The target is the PRC barrel domain of ribosome maturation factor RimM from Deinococcus radiodurans.

Target sequence: EGTFYYHDLRGLEVYGAGGERLGTVSDVMDAGHQDLLVVDYGGGTSFVPLQAPYVEVPLAGGKPGAVHLTADAPAGL

Starting nanobody, numbered sequentially along the chain: QLQLVESGGGLVQAGGSMRLSCAASRNIDFDLMGWHRQAPGKQRELVAKIFDRYTDYADSVKGRFTISRDNTKNTVYLQMNSLKVEDTAVYYCAAFSFDEFQNYWGQGTQVTVSS

Predicted starting complex, target first:
């Protein structure tokens, strides 16, 4: 119930800590010691560590519906 | 924990080419690498970034500049073609370490494009 597969994240909307839409998830990739979300924001690509406390992925009906960045997420990547 | 040293800058005529190099003091396979520049009186701006297979460029340099890396040398390059006077700036190599959650900057190399 609290789990999801990485392929389920592709195409999801990404929202910032303030609720603003930032872009969509285009990929999830391995960066050695952690996995990264690859976010397409229309003007380029950003990379966010796919882990607490940086992201939250609420489940709706057992499936992720969106990705939410928290205030702890890195800016400007 | 990471030192970055830029080289390759100098004086070049408009329309010319130049390649900048950035040597890292350790393996950078899992760092987000980039080139930034700062022209006199202007804010520092991102020029290009590279991570794994992904590259992005500022609109002002697309089609003229290419960022690349040589993993065996821990080195990132910026190939600059069709240079314009407005490309004159100090160019900085930058890295973001996902493991340390920290940015590192080189000291910069001057690029001067003369007409």
């Amino acid at each position: 119930e609290g789990t999801f597969y990485y392929h389920d994240l592709r195409g999801l909307e990404v929202y910032g800590a303030g609720g603003e839409r930032l872009g969509t998830v285009s990929d999830v990739m391995d960066a050695g010691h952690q996995d990264l979300l690859v976010v397409d924001y229309g003007g380029g690509t950003s990379f966010v560590p796919l882990q607490a406390p940086y992201v939250e992925v609420p489940l709706a009906g057992g499936k992720p519906g969106a990705v939410h960045l928290t205030a702890d997420a890195p800016a400007g990547l | 924990q990471l030192q970055l040293v830029e080289s390759g800058g100098g004086l070049v005529q408009a329309g010319g080419s130049m390649r900048l190099s950035c040597a890292a003091s350790r393996n950078i396979d899992f760092d987000l690498m980039g080139w930034h520049r700062q022209a006199p009186g202007k804010q520092r701006e991102l020029v290009a970034k590279i991570f794994d297979r992904y590259t992005d460029y500022a609109d002002s340099v697309k089609g003229r500049f290419t960022i690349s890396r040589d993993n065996t040398k821990n080195t990132v390059y910026l190939q600059m073609n069709s240079l314009k006077v407005e490309d004159t700036a100090v160019y900085y190599c930058a890295a973001f370490s996902f493991d340390e959650f920290q940015n590192y900057w080189g000291q910069g190399t001057q690029v001067t494009v003369s007409s």

All structures and binding effects described here are computed predictions, not measurements.

## Variant 1: F101M

Binder F101, in CDR3, rests against target Y54 and P74. The prediction for F101M is that binding goes up, and this variant becomes the parent. Methionine keeps both contacts and adds target P49, which binder F98 now also reaches, although binder K49 loses a hydrogen bond. A flexible side chain probably fits this proline-lined patch better than a rigid ring.

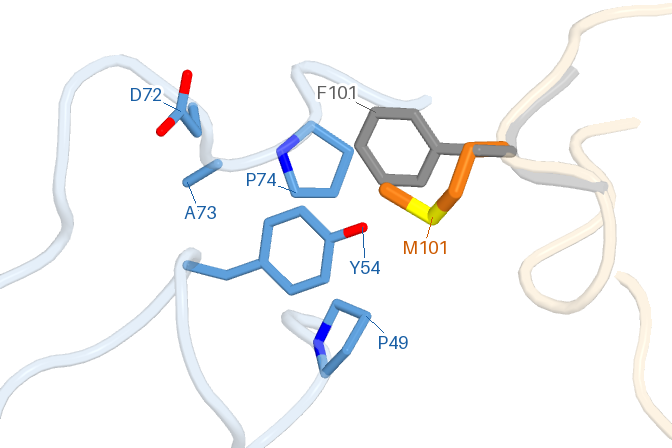
F101M near target P49, Y54 and P74, with the old side chain gray, the new one orange and target residues blue. Each close-up shows one of several predicted models, with close polar atoms joined by dashes; a bond that most other predictions lack is treated as absent in the text.

## Variant 2: F30Y+F51L+D56F+N103T

In CDR1, F30 touches target A31 and G32. In CDR2, F51 covers target M29, L36 and F47, while D56 meets target G44 and hydrogen-bonds to the T45 backbone. N103 in CDR3 grazes target G76 and L77. The variant should bind more tightly than the parent, and all four swaps carry forward. Y30 adds target D30, L51 gives up target L36, F56 loses the hydrogen bond, and T103 makes no lasting contact. Binder K49 and F98 gain contacts with target L77, but no single swap can be credited.

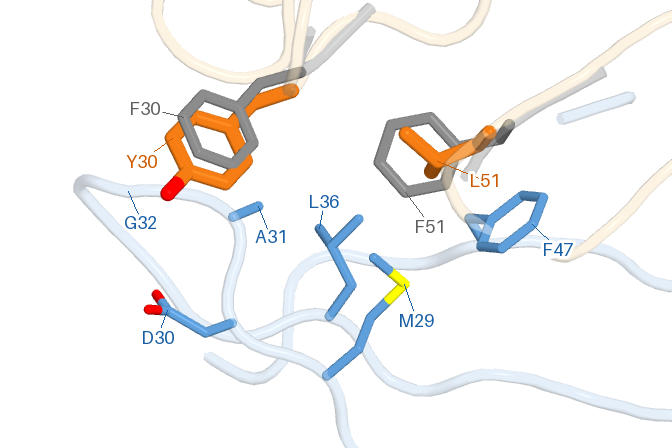
F51L and F30Y beside target M29 to G32, L36 and F47.

## Variant 3: L51Y+D52L+Y54R+D99L

Binder L51, D52 and Y54 surround target M29, with Y54 also touching target V38 and F47 and hydrogen-bonding to D27. In CDR3, D99 hydrogen-bonds to target H33 and Q34. In the model, these swaps appear to compromise binding severely. No reliable bound arrangement emerges, so contacts cannot explain the loss.

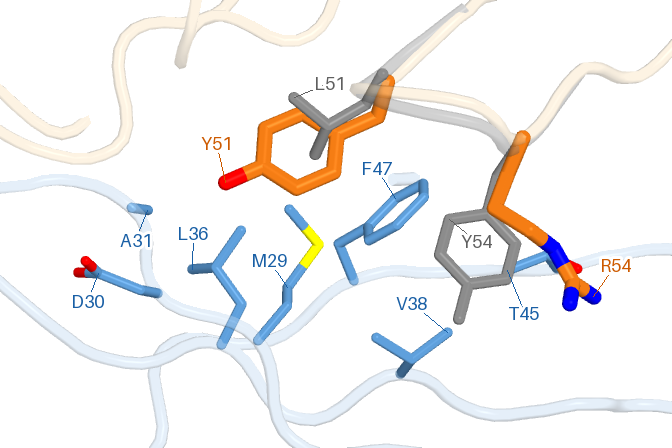
Y54R and L51Y laid onto the parent's pose, near target M29, V38 and F47.

## Variant 4: L32I+L51Y

L32 in CDR1 contacts target F47 and L77, and binder L51 contacts target M29 and F47. Under L32I+L51Y, the interface is expected to become much weaker. The binder cannot be placed with confidence. L51Y is shared with the previous variant and may be poorly tolerated, but it is not tested alone.

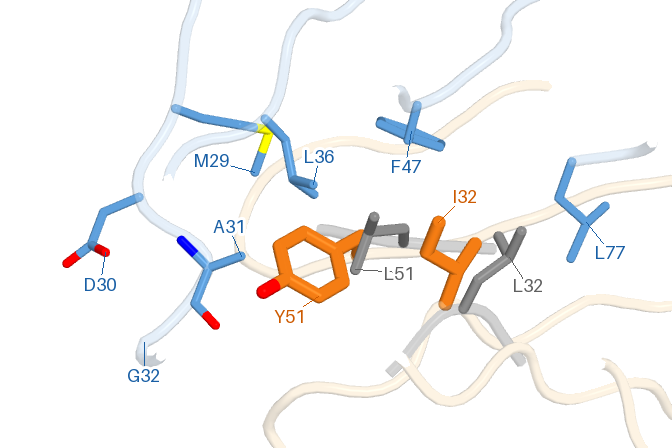
L51Y and L32I around target M29, F47 and L77.

## Variant 5: Y30V+L32M+L51I+F98W

Binder Y30 lies along target D30 to G32, while binder L32, L51 and F98 converge on target F47. F98, in CDR3, also meets target L36, P49 and L77. The computed call is that binding is sharply down. The docking geometry is uncertain, but reshaping three side chains around one target ring may spoil a close fit even though all remain hydrophobic.

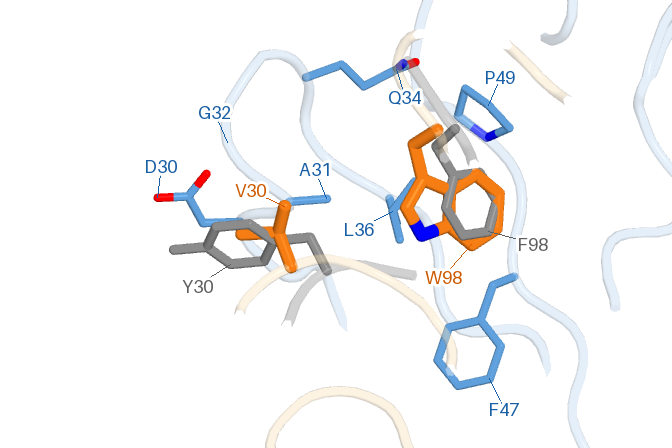
F98W and Y30V with target D30 to G32, L36, F47 and P49.

## Variant 6: Y30F

The ring of binder Y30 sits against target D30, A31 and G32. The Y30F variant should bind about as well as the parent, which keeps its tyrosine. Phenylalanine makes the same contacts, suggesting that the hydroxyl contributes little.

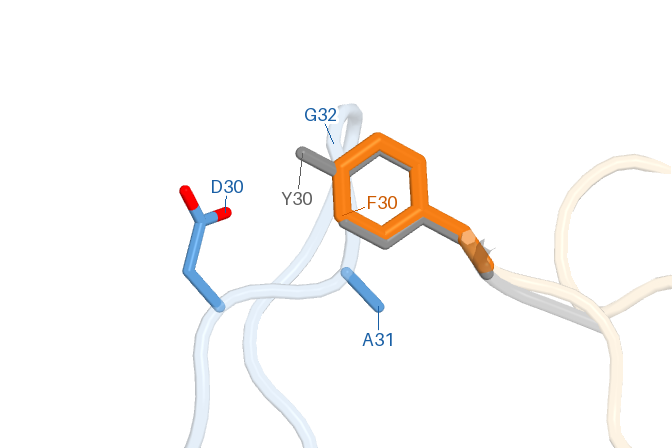
Y30F beside target D30, A31 and G32.

## Variant 7: K49S+F56D

In CDR2, K49 hydrogen-bonds to the backbone of target T45 and L77, and F56 leans on target G44. By prediction, K49S+F56D appears to boost binding, and both swaps enter the parent. S49 only brushes target L77, while the restored D56 recovers its hydrogen bond to the target T45 backbone. Binder F96 gains target P74 and G76, though binder Y30, F98 and M101 each shed a contact. The recovered bond or reduced crowding near the target's C-terminus could account for the gain.

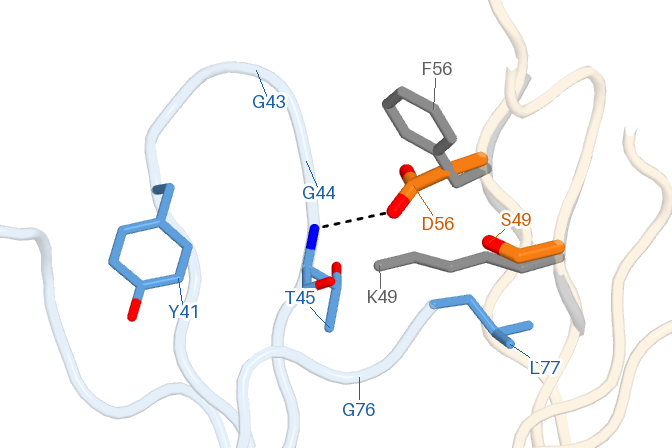
F56D and K49S near target G44, T45, G76 and L77.

## Variant 8: L32F+G34N+L51F+D56N

Binder L32 touches target F47, G76 and L77, and G34 in CDR1 skims that same L77. Binder L51 meets target M29 and F47, and D56 engages target G44 and T45. With these swaps, the modelled interface becomes much weaker. F51 adds target L36, but F32 loses target G76, N34 has no stable partner, and N56 loses the backbone hydrogen bond. Binder F96 also leaves target P74 and G76, so the added bulk may displace neighboring contacts.

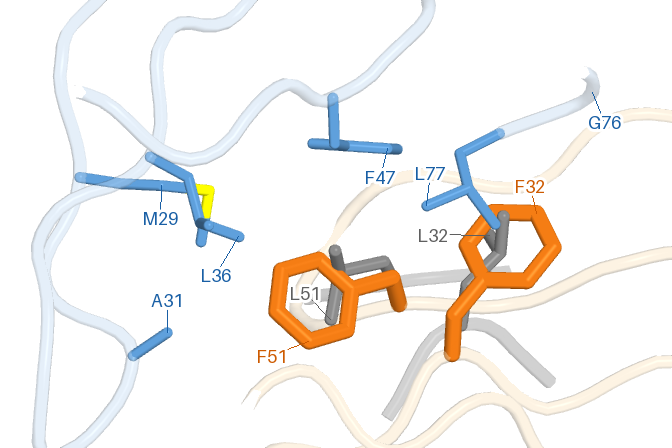
L51F and L32F among target M29, L36, F47, G76 and L77.

## Variant 9: Y30L+Y54H

Binder Y30 contacts target A31 and G32, and binder Y54 now spans target V38, T45 and F47. The forecast for Y30L+Y54H is that binding drops steeply. L30 retains only target A31, and H54 only target F47. Both smaller side chains probably cover too little surface.

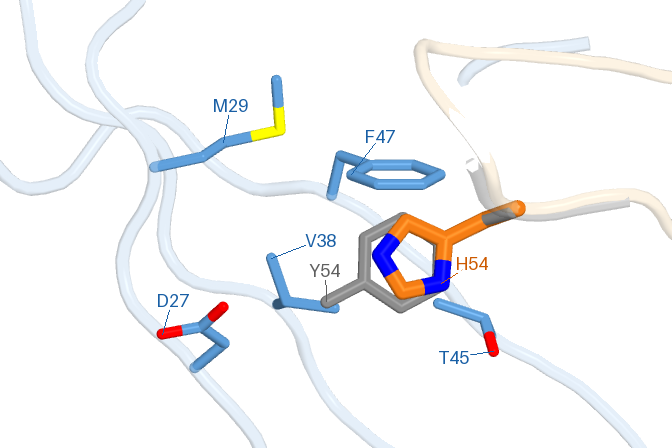
Y54H with target D27, M29, V38, T45 and F47.

## Variant 10: G34F+F96T

Binder G34 lightly contacts target L77, while F96 in CDR3 lies across target P74, G76 and L77. This variant is expected to bind far less tightly than the parent. Neither new residue holds a contact, and binder L32 loses target L77. A ring at position 34 apparently cannot replace the one removed from position 96.

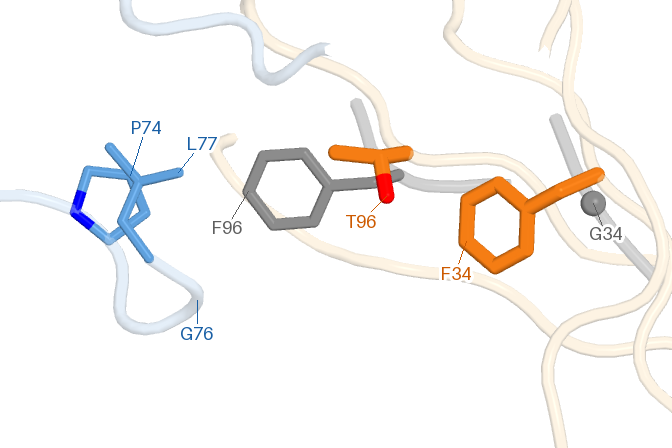
F96T and G34F near target P74, G76 and L77.

## Variant 11: Y30L+D52N+R53K+D99N

Binder Y30 meets target A31 and G32, and D52 meets target M29. R53 in CDR2 forms a salt bridge with target D27, while binder D99 hydrogen-bonds to target H33 and Q34. As computed, the combination appears to impair binding greatly. N52 keeps its contact, but L30 loses target G32, K53 forms no salt bridge, and N99 touches target H33 without either hydrogen bond. These polar contacts may need a geometry or charge that even similar residues fail to supply.

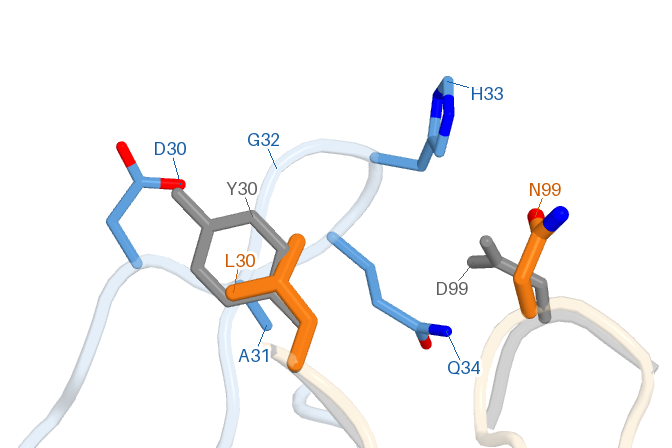
Y30L and D99N along target D30 to Q34.

## Variant 12: Y30W+M33Q+S49T+Y54N

Binder Y30 rests on target A31 and G32, binder M33 (CDR1) and S49 graze target L77, and binder Y54 covers target V38, T45 and F47. Under these swaps, the interface is predicted to weaken. N54 keeps only target F47, and the binder R53 salt bridge disappears. W30 trades target G32 for M29, Q33 stays marginal, and T49 settles against target L77. The new contacts may partly offset the missing ring at position 54.

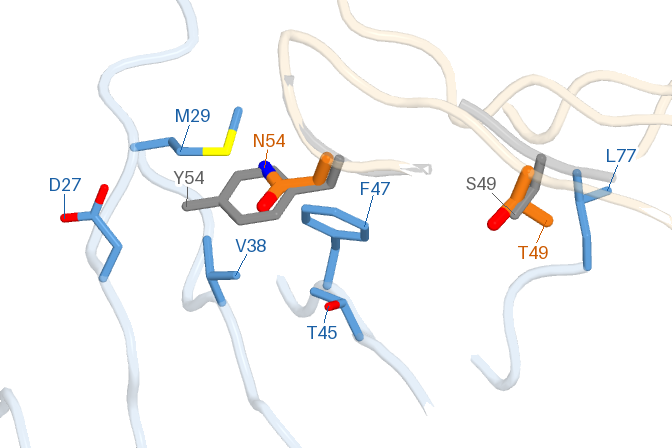
Y54N and S49T with target V38, T45, F47 and L77.

## Variant 13: Y30M+Y54L

The binder's Y30 contacts target A31 and G32, and its Y54 contacts target V38, T45 and F47. The predicted result is that binding is far down. M30 holds only target A31 and L54 only target F47, while binder R53 and D99 lose target D27 and H33, respectively. Hydrophobic character alone seems insufficient to replace this pair of rings.

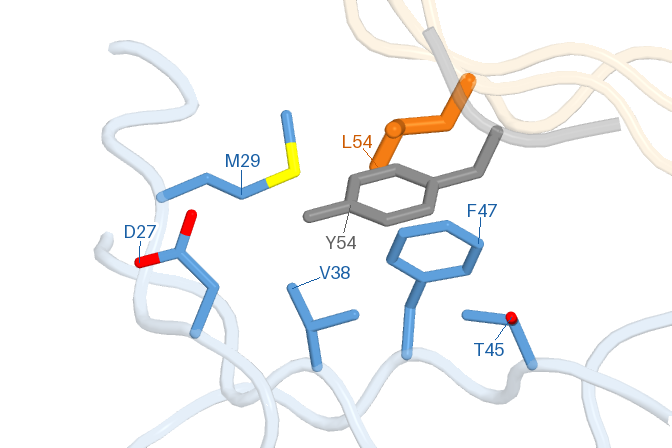
Y54L near target D27, M29, V38, T45 and F47.

## Variant 14: Y30F

In the current parent, binder Y30 touches target A31 and G32 but no longer D30. The Y30F variant should match the parent in binding, and Y30 stays. F30 preserves both contacts, again implying that the hydroxyl is dispensable.

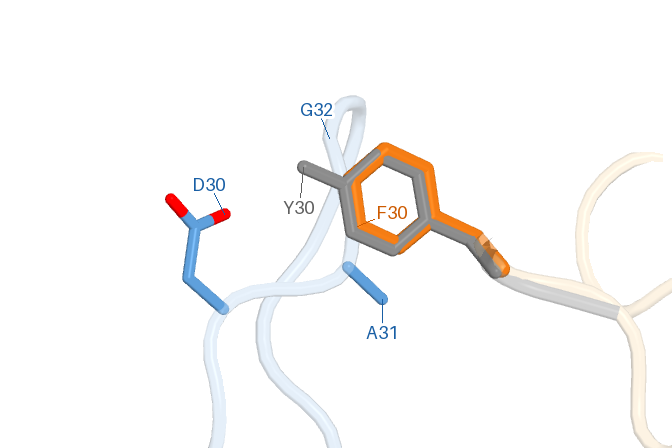
Y30F against target D30, A31 and G32.

## Variant 15: F96R

Binder F96 covers target P74, G76 and L77. In the prediction, F96R appears to compromise binding heavily. Arginine hydrogen-bonds to the backbone of target A75 and G76 but gives up the ring's contacts. The new bonds probably cannot repay the lost nonpolar burial and the cost of stripping water from a charge.

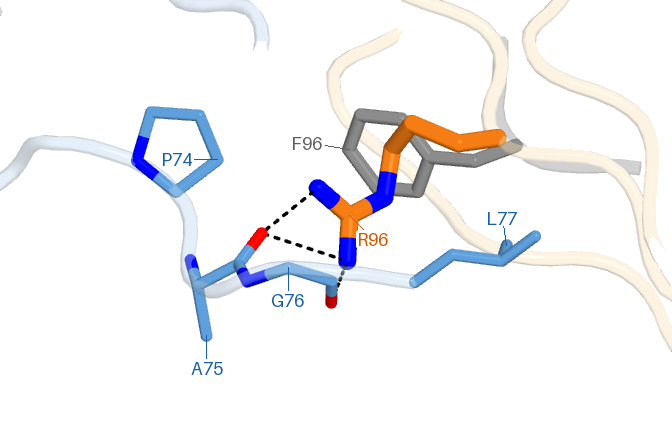
F96R beside target P74, A75, G76 and L77.

## Variant 16: Y54A

Binder Y54 lies over the target strand residues V38, T45 and F47. Under Y54A, the computed interface becomes much weaker. Alanine reaches only target F47, and binder R53 loses its salt bridge to target D27. This isolated swap suggests that tyrosine both covers the strands and helps position its neighbor, consistent with the losses in every other variant that replaces it.

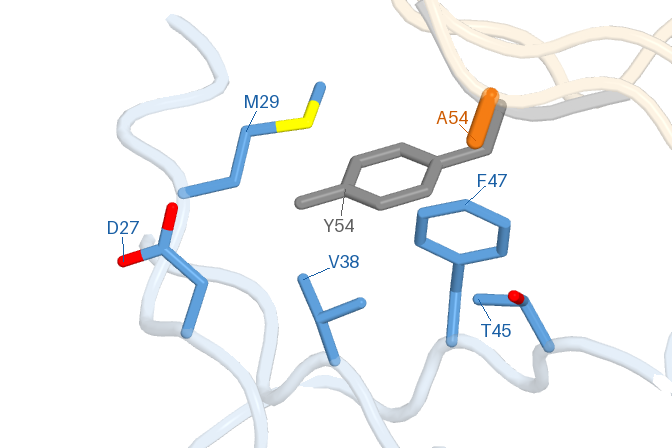
Y54A with target D27, M29, V38, T45 and F47.

## Best design and target preferences

The best design is variant 7, which carries F30Y+K49S+F51L+F101M+N103T relative to the start and is predicted, with a confidently modelled interface, to bind far better.

Final sequence: QLQLVESGGGLVQAGGSMRLSCAASRNIDYDLMGWHRQAPGKQRELVASILDRYTDYADSVKGRFTISRDNTKNTVYLQMNSLKVEDTAVYYCAAFSFDEMQTYWGQGTQVTVSS

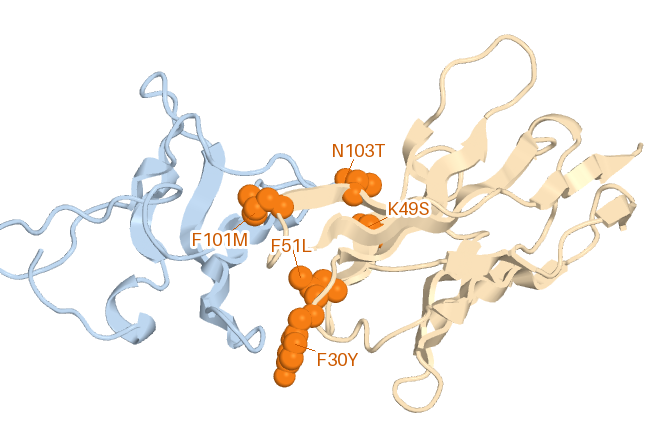
The final complex, with the target pale blue, the binder pale orange and side chains that differ from the start as orange spheres.

The predictions favor a hydrophobic center edged by specific polar contacts. The clearest preferences, each backed by a single swap, are binder Y54 over target V38, T45 and F47, binder F96 over target P74, G76 and L77, and flexible M101 against target Y54 and P74. Binder position 30 accepts tyrosine or phenylalanine equally.

Combined swaps give less direct support for keeping binder L32, L51 and F98 around target F47, with small residues at binder positions 34 and 49. The same holds for the polar edge, where binder R53 pairs with target D27, D56 with the target T45 backbone, and D99 with target H33 and Q34. The predictions disfavor shrinking binder Y54, making position 96 polar or charged, adding bulk at several central positions together, and assuming that similar side chains will preserve the polar contacts.